# A nanobody against a bacterial oxidoreductase

A phenylalanine, set among methionine, valine and leucine on a helix, marks this site on the target, a bacterial NAD(P)H-dependent oxidoreductase. An arginine-bearing loop also forms part of the site.

Target sequence: MIKIALIVGSTRPQRFADVPARWIAQGAAARPDLRMETLDLRDYALPFYQEPASPLASNGVYTHPAAETWRSKIGEFDGYIATVAEYNHGPTAVMKNALDSAFYEWNRKPIAFVGYGGAGGVRAIEQLRGVAIELQMAPVKAEVNIAMEPFVGMLTQGKTPDDYEHLVKARETMFDQLVWWGNALKAARERLAQAA

Starting nanobody: QVQLQESGGGLVQAGGSLRLSCAASGNISNFFYVGWYRQAPGKERELVAGIIFRSYLDYADSVKGRFTISRDNAKNTVYLQMNSLKPEDTAVYYCAVLLPVGGGINKENGYWGQGTQVTVSS

Structure prediction before any mutation:
């Protein structure tokens, strides 16, 4: 059983992110192969990255207490799911900052994305996949895209993601890939630690 | 401030058609949601059709394929063409311009017309 963090990737008042976040958490609760904890960026009050060294050069030493709390927390997990809002063609500033506020804690772990909006978050996710590769993560192929029709249905018609069969199928496929990569990478990290 | 005035309601036999109009006193093209709700006796007010994000056409499942929403920005007017009417379409129809609240549309946030009655007889 692998431990997965669900990162809620926006902080604006009245955000849409609570809809996919609750839905992902509910789906995960029905799975015996993973455990999930929600990490809401609202709760971490991360400053903009301001350590003396760039993230790669930081040696895992963080001077700001909120950044140290975040680093320590995300290190507890075997993999991640992020909800992804698309602001102005790209990811939210808070999501990028959260990824920048750790380095080694992300390494050799999978990440999956749940995007939403008129284009289903695809442009923001594409940019975040590049960031994840730099952080030495394994971004899984399967993602969830809550695109225009379901997005509007949820905004205006009282619909939920469960009302859309393609979203439910996409979520389960994403979970399957995340678990597969999560177990493989966890085993690899454990073998590396034993050989040291 | 926007004032909205509906017209075009009335009595029609099942299978018939009506066209509703909503004249606005001000520019409505910048609102998050512009469109039509309806309320049958004893029921909550429900979405019928709307224009969201200035251009996307949004329809309730119960009216897809039968109703068409359109807008004439030069006249600040929104239309609802209702075809193949059924007795269950009987309601007071309201024009609305709404703003988002939280993760969706809140019926309490915006401007509403006074409503126009549509009655569909069998």
């Amino acid at each position: 059983m692998i431990k997965i963090a669900l990162i809620v990737g926006s902080t604006r008042p009245q955000r849409f992110a609570d809809v996919p976040a609750r839905w992902i958490a509910q789906g995960a609760a029905a799975r015996p192969d993973l455990r999930m904890e929600t990490l809401d960026l609202r709760d971490y009050a991360l400053p903009f990255y301001q350590e003396p060294a760039s993230p790669l050069a930081s040696n895992g030493v963080y001077t700001h207490p909120a950044a140290e709390t975040w680093r320590s927390k995300i290190g507890e997990f075997d993999g991640y799911i992020a909800t992804v809002a698309e602001y102005n063609h790209g990811p939210t500033a808070v999501m990028k900052n959260a990824l920048d506020s750790a380095f080694y804690e992300w390494n050799r772990k999978p990440i999956a994305f749940v995007g939403y909006g008129g284009a289903g978050g695809v442009r923001a996710i594409e940019q975040l996949r590049g960031v994840a590769i730099e952080l030495q993560m394994a971004p899984v192929k399967a993602e969830v895209n809550i695109a225009m029709e379901p997005f509007v249905g949820m905004l205006t018609q009282g619909k939920t993601p469960d009302d859309y069969e393609h979203l439910v199928k996409a979520r389960e496929t994403m979970f399957d890939q995340l678990v597969w990569w999560g177990n493989a990478l966890k085993a690899a990290r454990e073998r590396l630690a034993q050989a040291a | 401030q926007v004032q909205l005035q509906e017209s075009g309601g009335g009595l029609v036999q099942a299978g018939g058609s009506l066209r509703l109009s909503c004249a606005a006193s001000g520019n409505i093209s910048n609102f998050f949601y512009v469109g039509w709700y309806r309320q049958a006796p004893g029921k909550e007010r429900e979405l019928v059709a709307g224009i969201i994000f200035r251009s996307y056409l949004d329809y309730a499942d119960s009216v897809k394929g039968r109703f068409t929403i359109s807008r004439d920005n030069a006249k600040n007017t929104v239309y609802l063409q209702m075809n193949s009417l059924k007795p269950e379409d009987t309601a007071v129809y309201y024009c609305a311009v709404l703003l988002p609240v939280g993760g969706g549309i809140n019926k309490e946030n915006g401007y509403w017309g006074q409503g126009t009655q549509v009655t569909v007889s069998s």

Nothing here is measured: all structures and effects come from computational prediction. Numbering is sequential along each chain, with no antibody scheme. Mutations are always in the binder, whose variable loops are CDR1, CDR2 and CDR3, and three-letter names denote target residues unless marked as the binder's. Each mutant is built on the running best and compared with it.

## The helix and its neighbouring loops

Q: The first mutant changes phenylalanine 53 to arginine, aspartate 58 to glutamate and glycine 103 to proline. The phenylalanine rests on Met148, Phe151 and Val152, the aspartate hydrogen-bonds to Thr156 and Gln157, and the glycine grazes Gln14, Arg15 and Leu155. Which is predicted to bind more strongly, mutant or start?

A: The start, by far, so it stays. The mutant has no reliable pose. A charge on the greasy helix is a plausible cause, though the mutations cannot be separated.

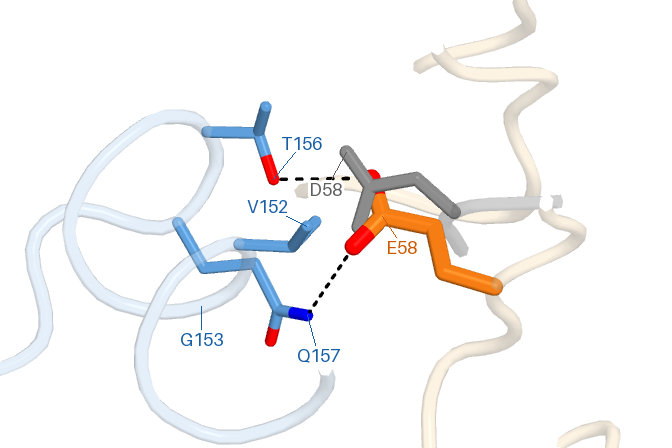
Aspartate 58 to glutamate near Val152, Thr156 and Gln157, with the old side chain gray, the new orange and target residues blue. Throughout, dashed lines are the polar contacts of just the one model drawn; the discussion ignores those that don't recur across predictions.

Q: Do tyrosine 33 to leucine, isoleucine 52 to valine and leucine 99 to asparagine sacrifice predicted strength? Only the isoleucine has a steady contact, with Val152.

A: No, predicted strength improves, and all three carry forward. The valine still meets Val152, the others make no steady contact, and the binder's Leu47 and Tyr59 lose Gln157. These contacts do not explain the gain.

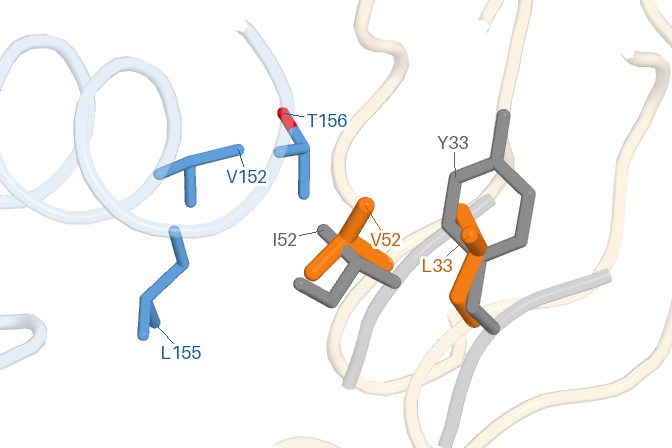
Isoleucine 52 to valine and tyrosine 33 to leucine, with Val152, Leu155 and Thr156.

Q: Tyrosine 56 lies on Met148 and Val152, while glycines 103 and 104 brush Met154 and Leu155. Do tyrosine 56 to glutamate, glycine 103 to asparagine and glycine 104 to tyrosine reduce the modelled hold?

A: Yes, the modelled hold is greatly reduced. No dependable pose emerges. Losing the ring or stiffening the glycine-rich loop could be responsible.

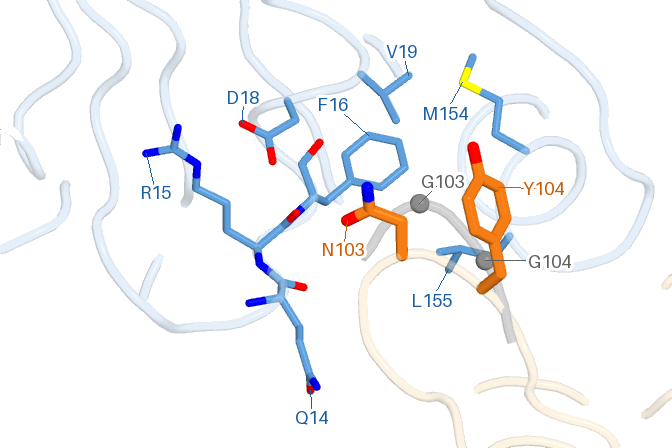
Glycine 103 to asparagine and glycine 104 to tyrosine, near Arg15, Phe16, Met154 and Leu155.

Q: What is the predicted effect of asparagine 30 to serine, proline 100 to arginine and glutamate 108 to aspartate? Only the proline reaches the target, skimming Gln14.

A: Positive, and this becomes the running best. The arginine lies against Leu155, despite approaching the like-charged Arg12, and the other two make no steady contact. Its long chain may help, or removing proline may relax CDR3.

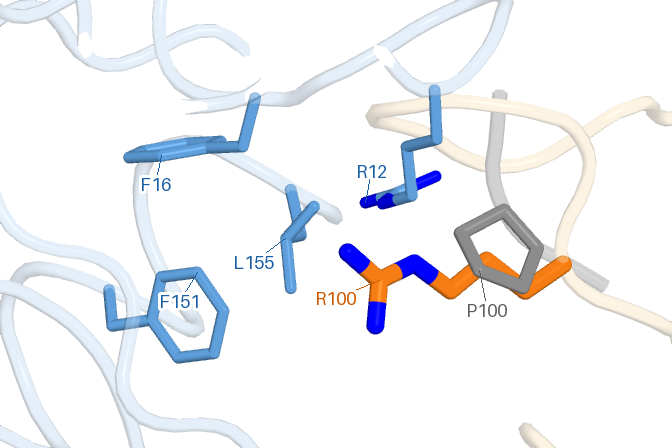
Proline 100 to arginine, with Arg12, Phe151 and Leu155.

Q: Characterise the predicted effect of valine 52 to methionine, phenylalanine 53 to aspartate and tyrosine 59 to asparagine. The valine touches Val152 and Thr156, the phenylalanine now also reaches Leu155, and the tyrosine grazes Gln157.

A: Very unfavourable: predicted binding suffers badly. The mutant cannot be placed confidently. A carboxylate probably suits the nonpolar patch poorly.

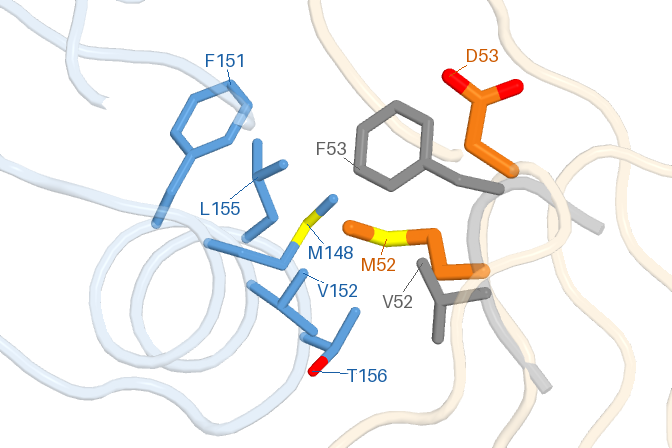
Phenylalanine 53 to aspartate and valine 52 to methionine, laid onto the earlier pose beside Met148, Phe151 and Val152.

## CDR3 and the Arg12 loop

Q: Rank tyrosine 56 to leucine, glycine 102 to alanine and glycine 103 to glutamate against the running best. The tyrosine covers Met148, Glu149 and Val152, glycine 102 skims Arg12 and Gln14, and glycine 103 now hydrogen-bonds to Gln14, backbone to backbone.

A: The running best is predicted to bind far more strongly. The glutamate hydrogen-bonds to Ser10, Tyr87 and Tyr116, but the Gln14 bond goes, the leucine misses Glu149, and the binder's Phe53 leaves Leu155. The new bonds may not repay the cost of burying a charge.

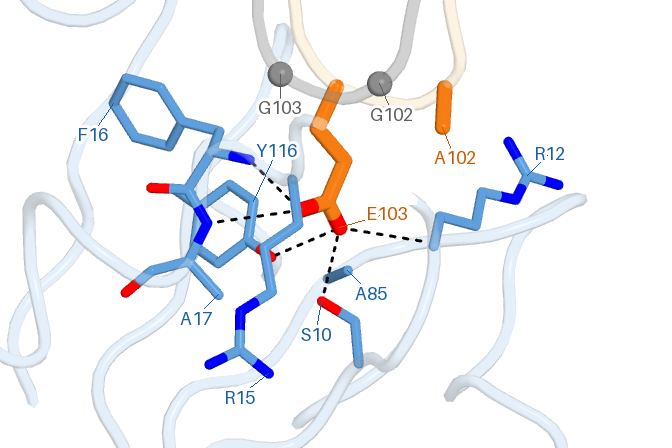
Glycine 103 to glutamate and glycine 102 to alanine near Ser10, Arg15, Phe16 and Tyr116, with the old binder laid onto the new pose.

Q: Do phenylalanine 32 to tyrosine, arginine 100 to lysine, valine 101 to threonine and glycine 102 to leucine cost predicted strength? The phenylalanine brushes Leu155 and Thr156, the arginine leans on Leu155, the valine meets Gln14, and the glycine skims Arg12 and Gln14.

A: Yes, predicted strength falls. The leucine packs against Gln14, but the threonine loosens and the tyrosine loses touch. Lysine stays near Arg12 without reaching Leu155, perhaps keeping the repulsion without the benefit.

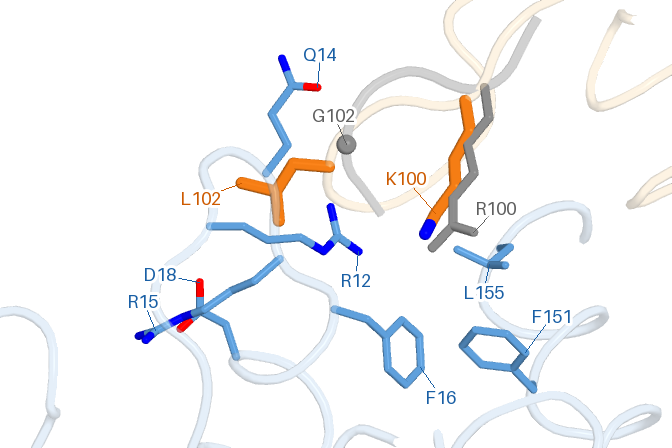
Arginine 100 to lysine and glycine 102 to leucine, with Arg12, Gln14 and Leu155.

Q: Leucine 33 has come to touch Thr156, as isoleucine 105 does, while tyrosine 56 and arginine 100 sit on the helix. Do leucine 33 to threonine, tyrosine 56 to tryptophan, arginine 100 to asparagine and isoleucine 105 to phenylalanine weaken the modelled grip?

A: Yes, the modelled grip is much weaker. Tryptophan keeps the tyrosine's partners, but the threonine and asparagine lose contact and the phenylalanine moves to Leu155. Uncovering Thr156 may contribute.

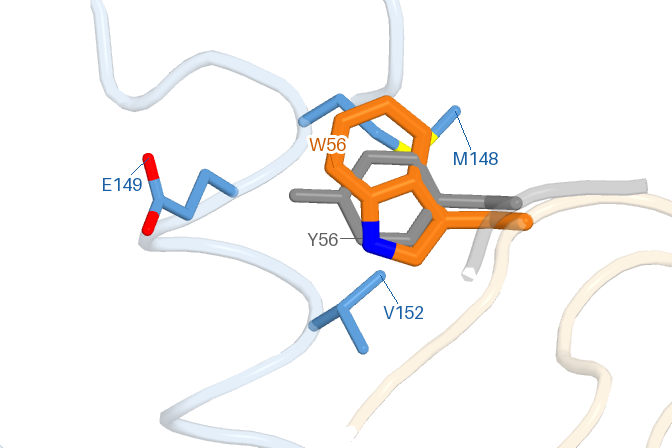
Tyrosine 56 to tryptophan, with Met148, Glu149 and Val152.

Q: How do phenylalanine 53 to tryptophan, arginine 100 to tryptophan and isoleucine 105 to threonine affect predicted binding? They replace contacts with the Phe151 patch, Leu155 and Thr156 respectively.

A: Negatively. Tryptophan 53 keeps Met148 and Phe151 and reaches Gly118, but gives up Val152 and Leu155, suggesting a poorer fit for the larger ring. Tryptophan 100 only grazes Arg12, and the threonine has no steady partner.

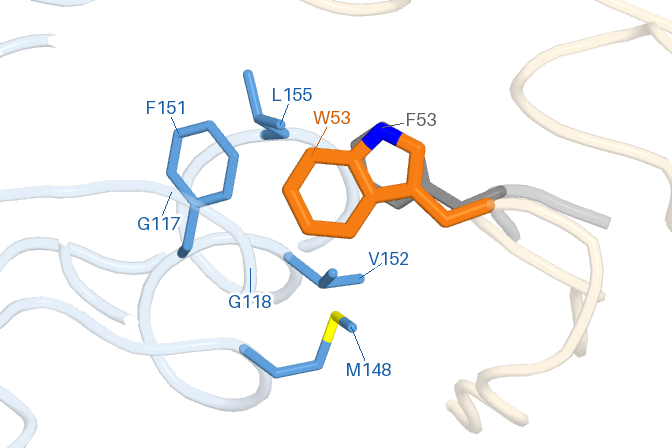
Phenylalanine 53 to tryptophan, with Gly118, Met148, Phe151, Val152 and Leu155.

Q: How would you characterise tyrosine 56 to leucine, glycine 103 to tyrosine, glycine 104 to alanine and isoleucine 105 to phenylalanine? In order, the originals touch Met148, Glu149 and Val152; Gln14's backbone; Leu155, lightly; and Thr156.

A: Strongly unfavourable for predicted binding. The new tyrosine meets Arg12 and Phe151, and the phenylalanine adds Leu155. However, the Gln14 bond disappears, the leucine retains only Met148, and the binder's Arg100 leaves Leu155. Bulk probably displaces CDR3.

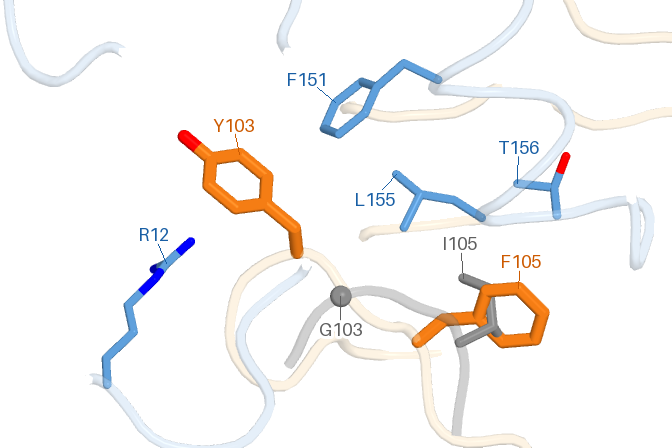
Glycine 103 to tyrosine and isoleucine 105 to phenylalanine near Arg12, Phe151, Leu155 and Thr156, with the old binder laid onto the new pose.

## Around Leu155 and Thr156

Q: Rank leucine 98 to isoleucine, isoleucine 105 to valine, lysine 107 to leucine and asparagine 109 to aspartate against the running best. Only isoleucine 105 has a steady partner, Thr156.

A: The mutant is predicted to bind more strongly and takes over. The valine keeps Thr156 and adds a backbone-to-backbone hydrogen bond with Leu155, although the binder's Arg100 leaves that residue. CDR3 may sit better, but the three mutations without steady contacts could share the credit.

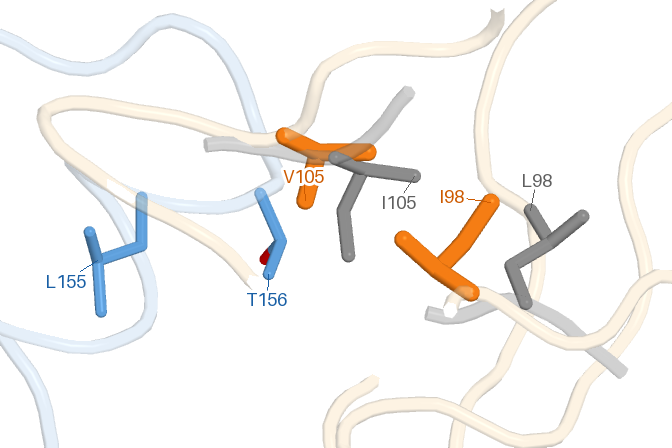
Isoleucine 105 to valine and leucine 98 to isoleucine, with Leu155 and Thr156.

Q: Do leucine 33 to histidine, phenylalanine 53 to glycine and arginine 100 to glutamine sacrifice predicted strength? The leucine touches Thr156, the phenylalanine spans Met148 to Leu155, and the arginine now just grazes Gln14.

A: Yes, predicted strength drops steeply. No trustworthy pose remains, probably in part because glycine leaves the hydrophobic patch bare.

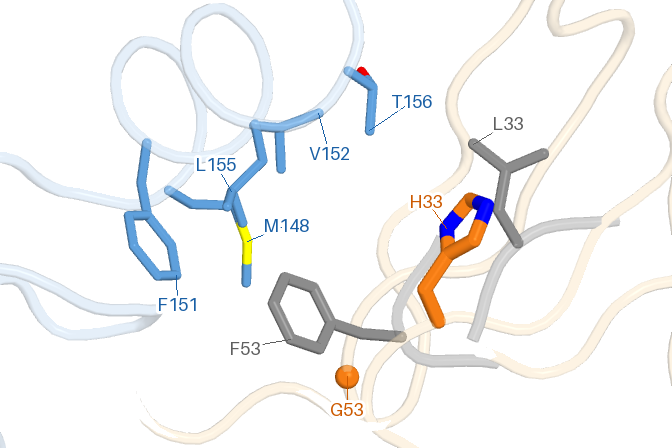
Phenylalanine 53 to glycine and leucine 33 to histidine, with Met148, Phe151, Val152 and Thr156.

Q: Tyrosine 56 covers Met148 and Val152, valine 101 now meets Leu155, and glycine 102 skims the Arg12 loop. Do tyrosine 56 to leucine, valine 101 to leucine and glycine 102 to proline reduce the modelled hold?

A: Yes, the modelled hold slackens greatly. Proline meets Arg12, but leucine 56 misses Val152 and leucine 101 hardly reaches Leu155. The binder's Lys64 also nears Lys159. Thinner helix packing and that repulsion may both count.

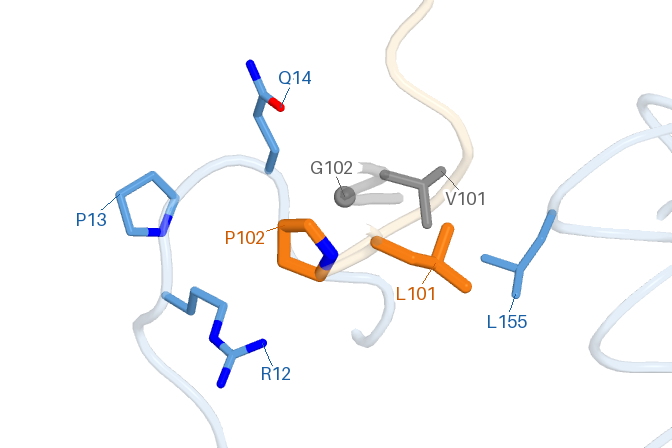
Glycine 102 to proline and valine 101 to leucine, with Arg12, Gln14 and Leu155.

Q: What is the predicted effect of leucine 33 to alanine, tyrosine 56 to leucine, aspartate 58 to glutamate and glycine 104 to isoleucine? In order, the originals touch Thr156; Met148 and Val152; Val152, Thr156 and Gln157; and, faintly, Leu155.

A: Negative, and markedly so. The pose is too uncertain to read. Glutamate may be too long for the aspartate's hydrogen bonds, but it is never tested alone.

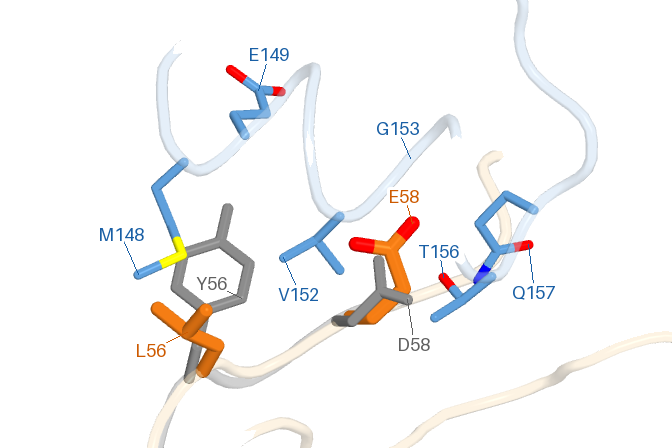
Aspartate 58 to glutamate and tyrosine 56 to leucine, laid onto the earlier pose beside Met148, Val152, Thr156 and Gln157.

Q: Characterise tyrosine 56 to phenylalanine, glycine 102 to glutamate and glycine 104 to leucine. The tyrosine lies on Met148 and Val152, and both glycines brush Leu155, with 102 also skimming Arg12.

A: Unfavourable: predicted binding suffers. Yet the phenylalanine keeps the helix contacts, the glutamate forms a salt bridge with Arg12, and the leucine meets Phe16 and Leu155. Contacts do not explain the loss; the loop may need its glycines' freedom.

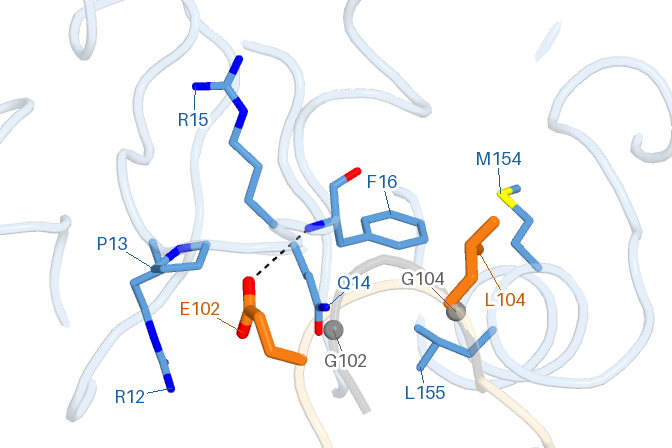
Glycine 102 to glutamate and glycine 104 to leucine, with Arg12, Phe16 and Leu155.

## CDR2 along the helix

Q: Rank leucine 33 to isoleucine, tyrosine 56 to aspartate and aspartate 58 to asparagine against the running best. The leucine touches Thr156, the tyrosine covers Met148 and Val152, and the aspartate bonds to Thr156 and Gln157.

A: The running best is predicted to be much stronger. The pose shifts: isoleucine keeps Thr156, but the new aspartate loses contact, the asparagine loses the hydrogen bonds, and the binder's Phe53 leaves Met148. CDR2 seems to lose its footing.

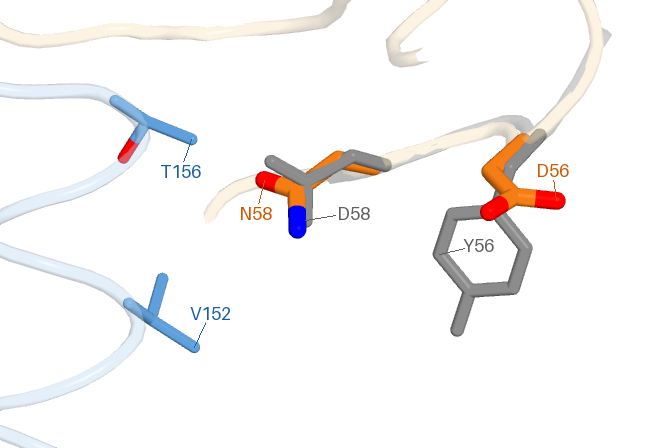
Aspartate 58 to asparagine and tyrosine 56 to aspartate near Val152 and Thr156, with the old binder laid onto the new pose.

Q: Do phenylalanine 53 to methionine, serine 55 to threonine and glycine 103 to proline cost predicted strength? The phenylalanine covers the helical patch, the serine has no steady partner, and the glycine bonds to Gln14.

A: Yes, predicted strength declines. Methionine keeps Met148 and Phe151 but misses Val152 and Leu155, and proline, which has no backbone NH, loses the Gln14 bond. Either could matter.

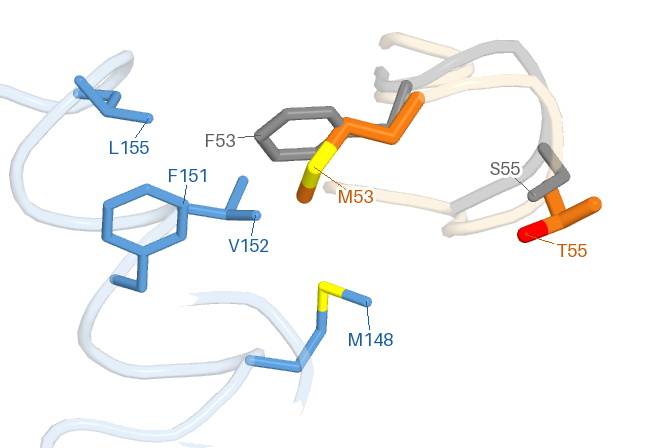
Phenylalanine 53 to methionine and serine 55 to threonine, with Met148, Phe151, Val152 and Leu155.

Q: Aspartate 58 bonds to Thr156 and Gln157, glycine 102 skims the Arg12 loop, and valine 105 holds Leu155 and Thr156. Do aspartate 58 to leucine, glycine 102 to valine and valine 105 to isoleucine loosen the modelled hold?

A: Yes, the modelled hold is far looser. Isoleucine keeps the Leu155 backbone bond, so that bond does not require valine, and valine 102 meets Gln14. Leucine cannot make the aspartate's hydrogen bonds, and the binder's Leu47 and Asp61 lose their partners, suggesting that this edge lifts away.

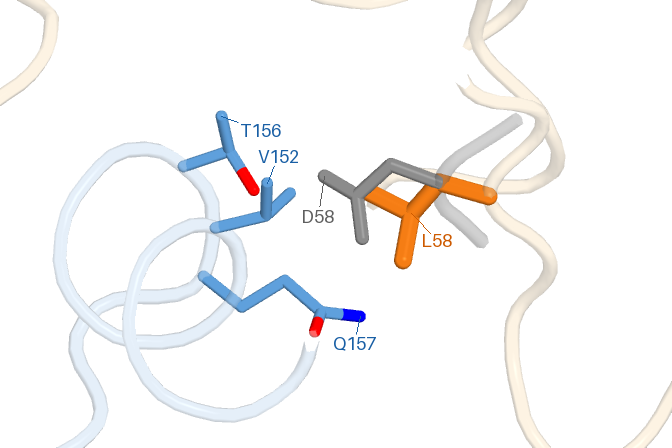
Aspartate 58 to leucine, with Val152, Thr156 and Gln157.

## What the target wants

The best design is the mutant that introduces valine 105, carrying the mutations of the two earlier improvements. It is predicted to bind far more strongly than the start, with a confidently modelled interface.

Final nanobody: QVQLQESGGGLVQAGGSLRLSCAASGNISSFFLVGWYRQAPGKERELVAGIVFRSYLDYADSVKGRFTISRDNAKNTVYLQMNSLKPEDTAVYYCAVINRVGGGVNLDDGYWGQGTQVTVSS

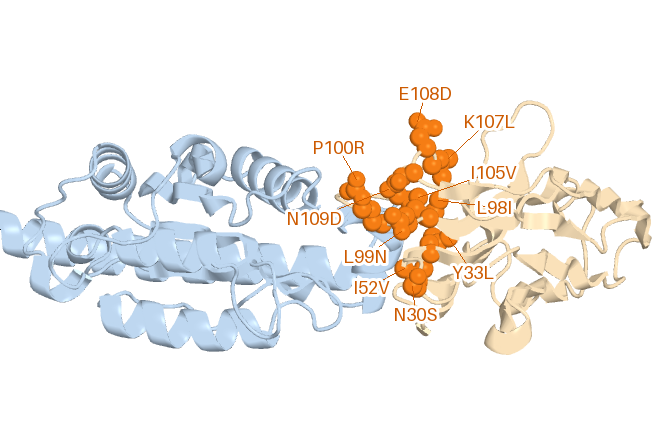
The final complex, with the target pale blue, the binder pale orange and side chains that differ from the start as orange spheres.

Because mutations come in groups, preferences at single positions are inferences. The predictions favor aromatic cover for the helix: the binder's Phe53 across Met148, Phe151, Val152 and Leu155, and its Tyr56 on Met148 and Val152. They favor aliphatic side chains at binder positions 33, 47, 52, 101 and 105, around Val152, Leu155 and Thr156.

At the polar edge, they favor the binder's short, charged Asp58 bonding to Thr156 and Gln157, with its Asp61 paired to Lys159. In CDR3, they favor glycines at 102 to 104, with backbone bonds from position 103 to Gln14 and from 105 to Leu155. Every mutant replacing the binder's Arg100 also falls behind, though its final contacts do not show why.

The predictions argue against charge or a changed shape at 53 and 56, replacing the aspartate at 58, and adding side chains to the glycine run, even when they bring new contacts.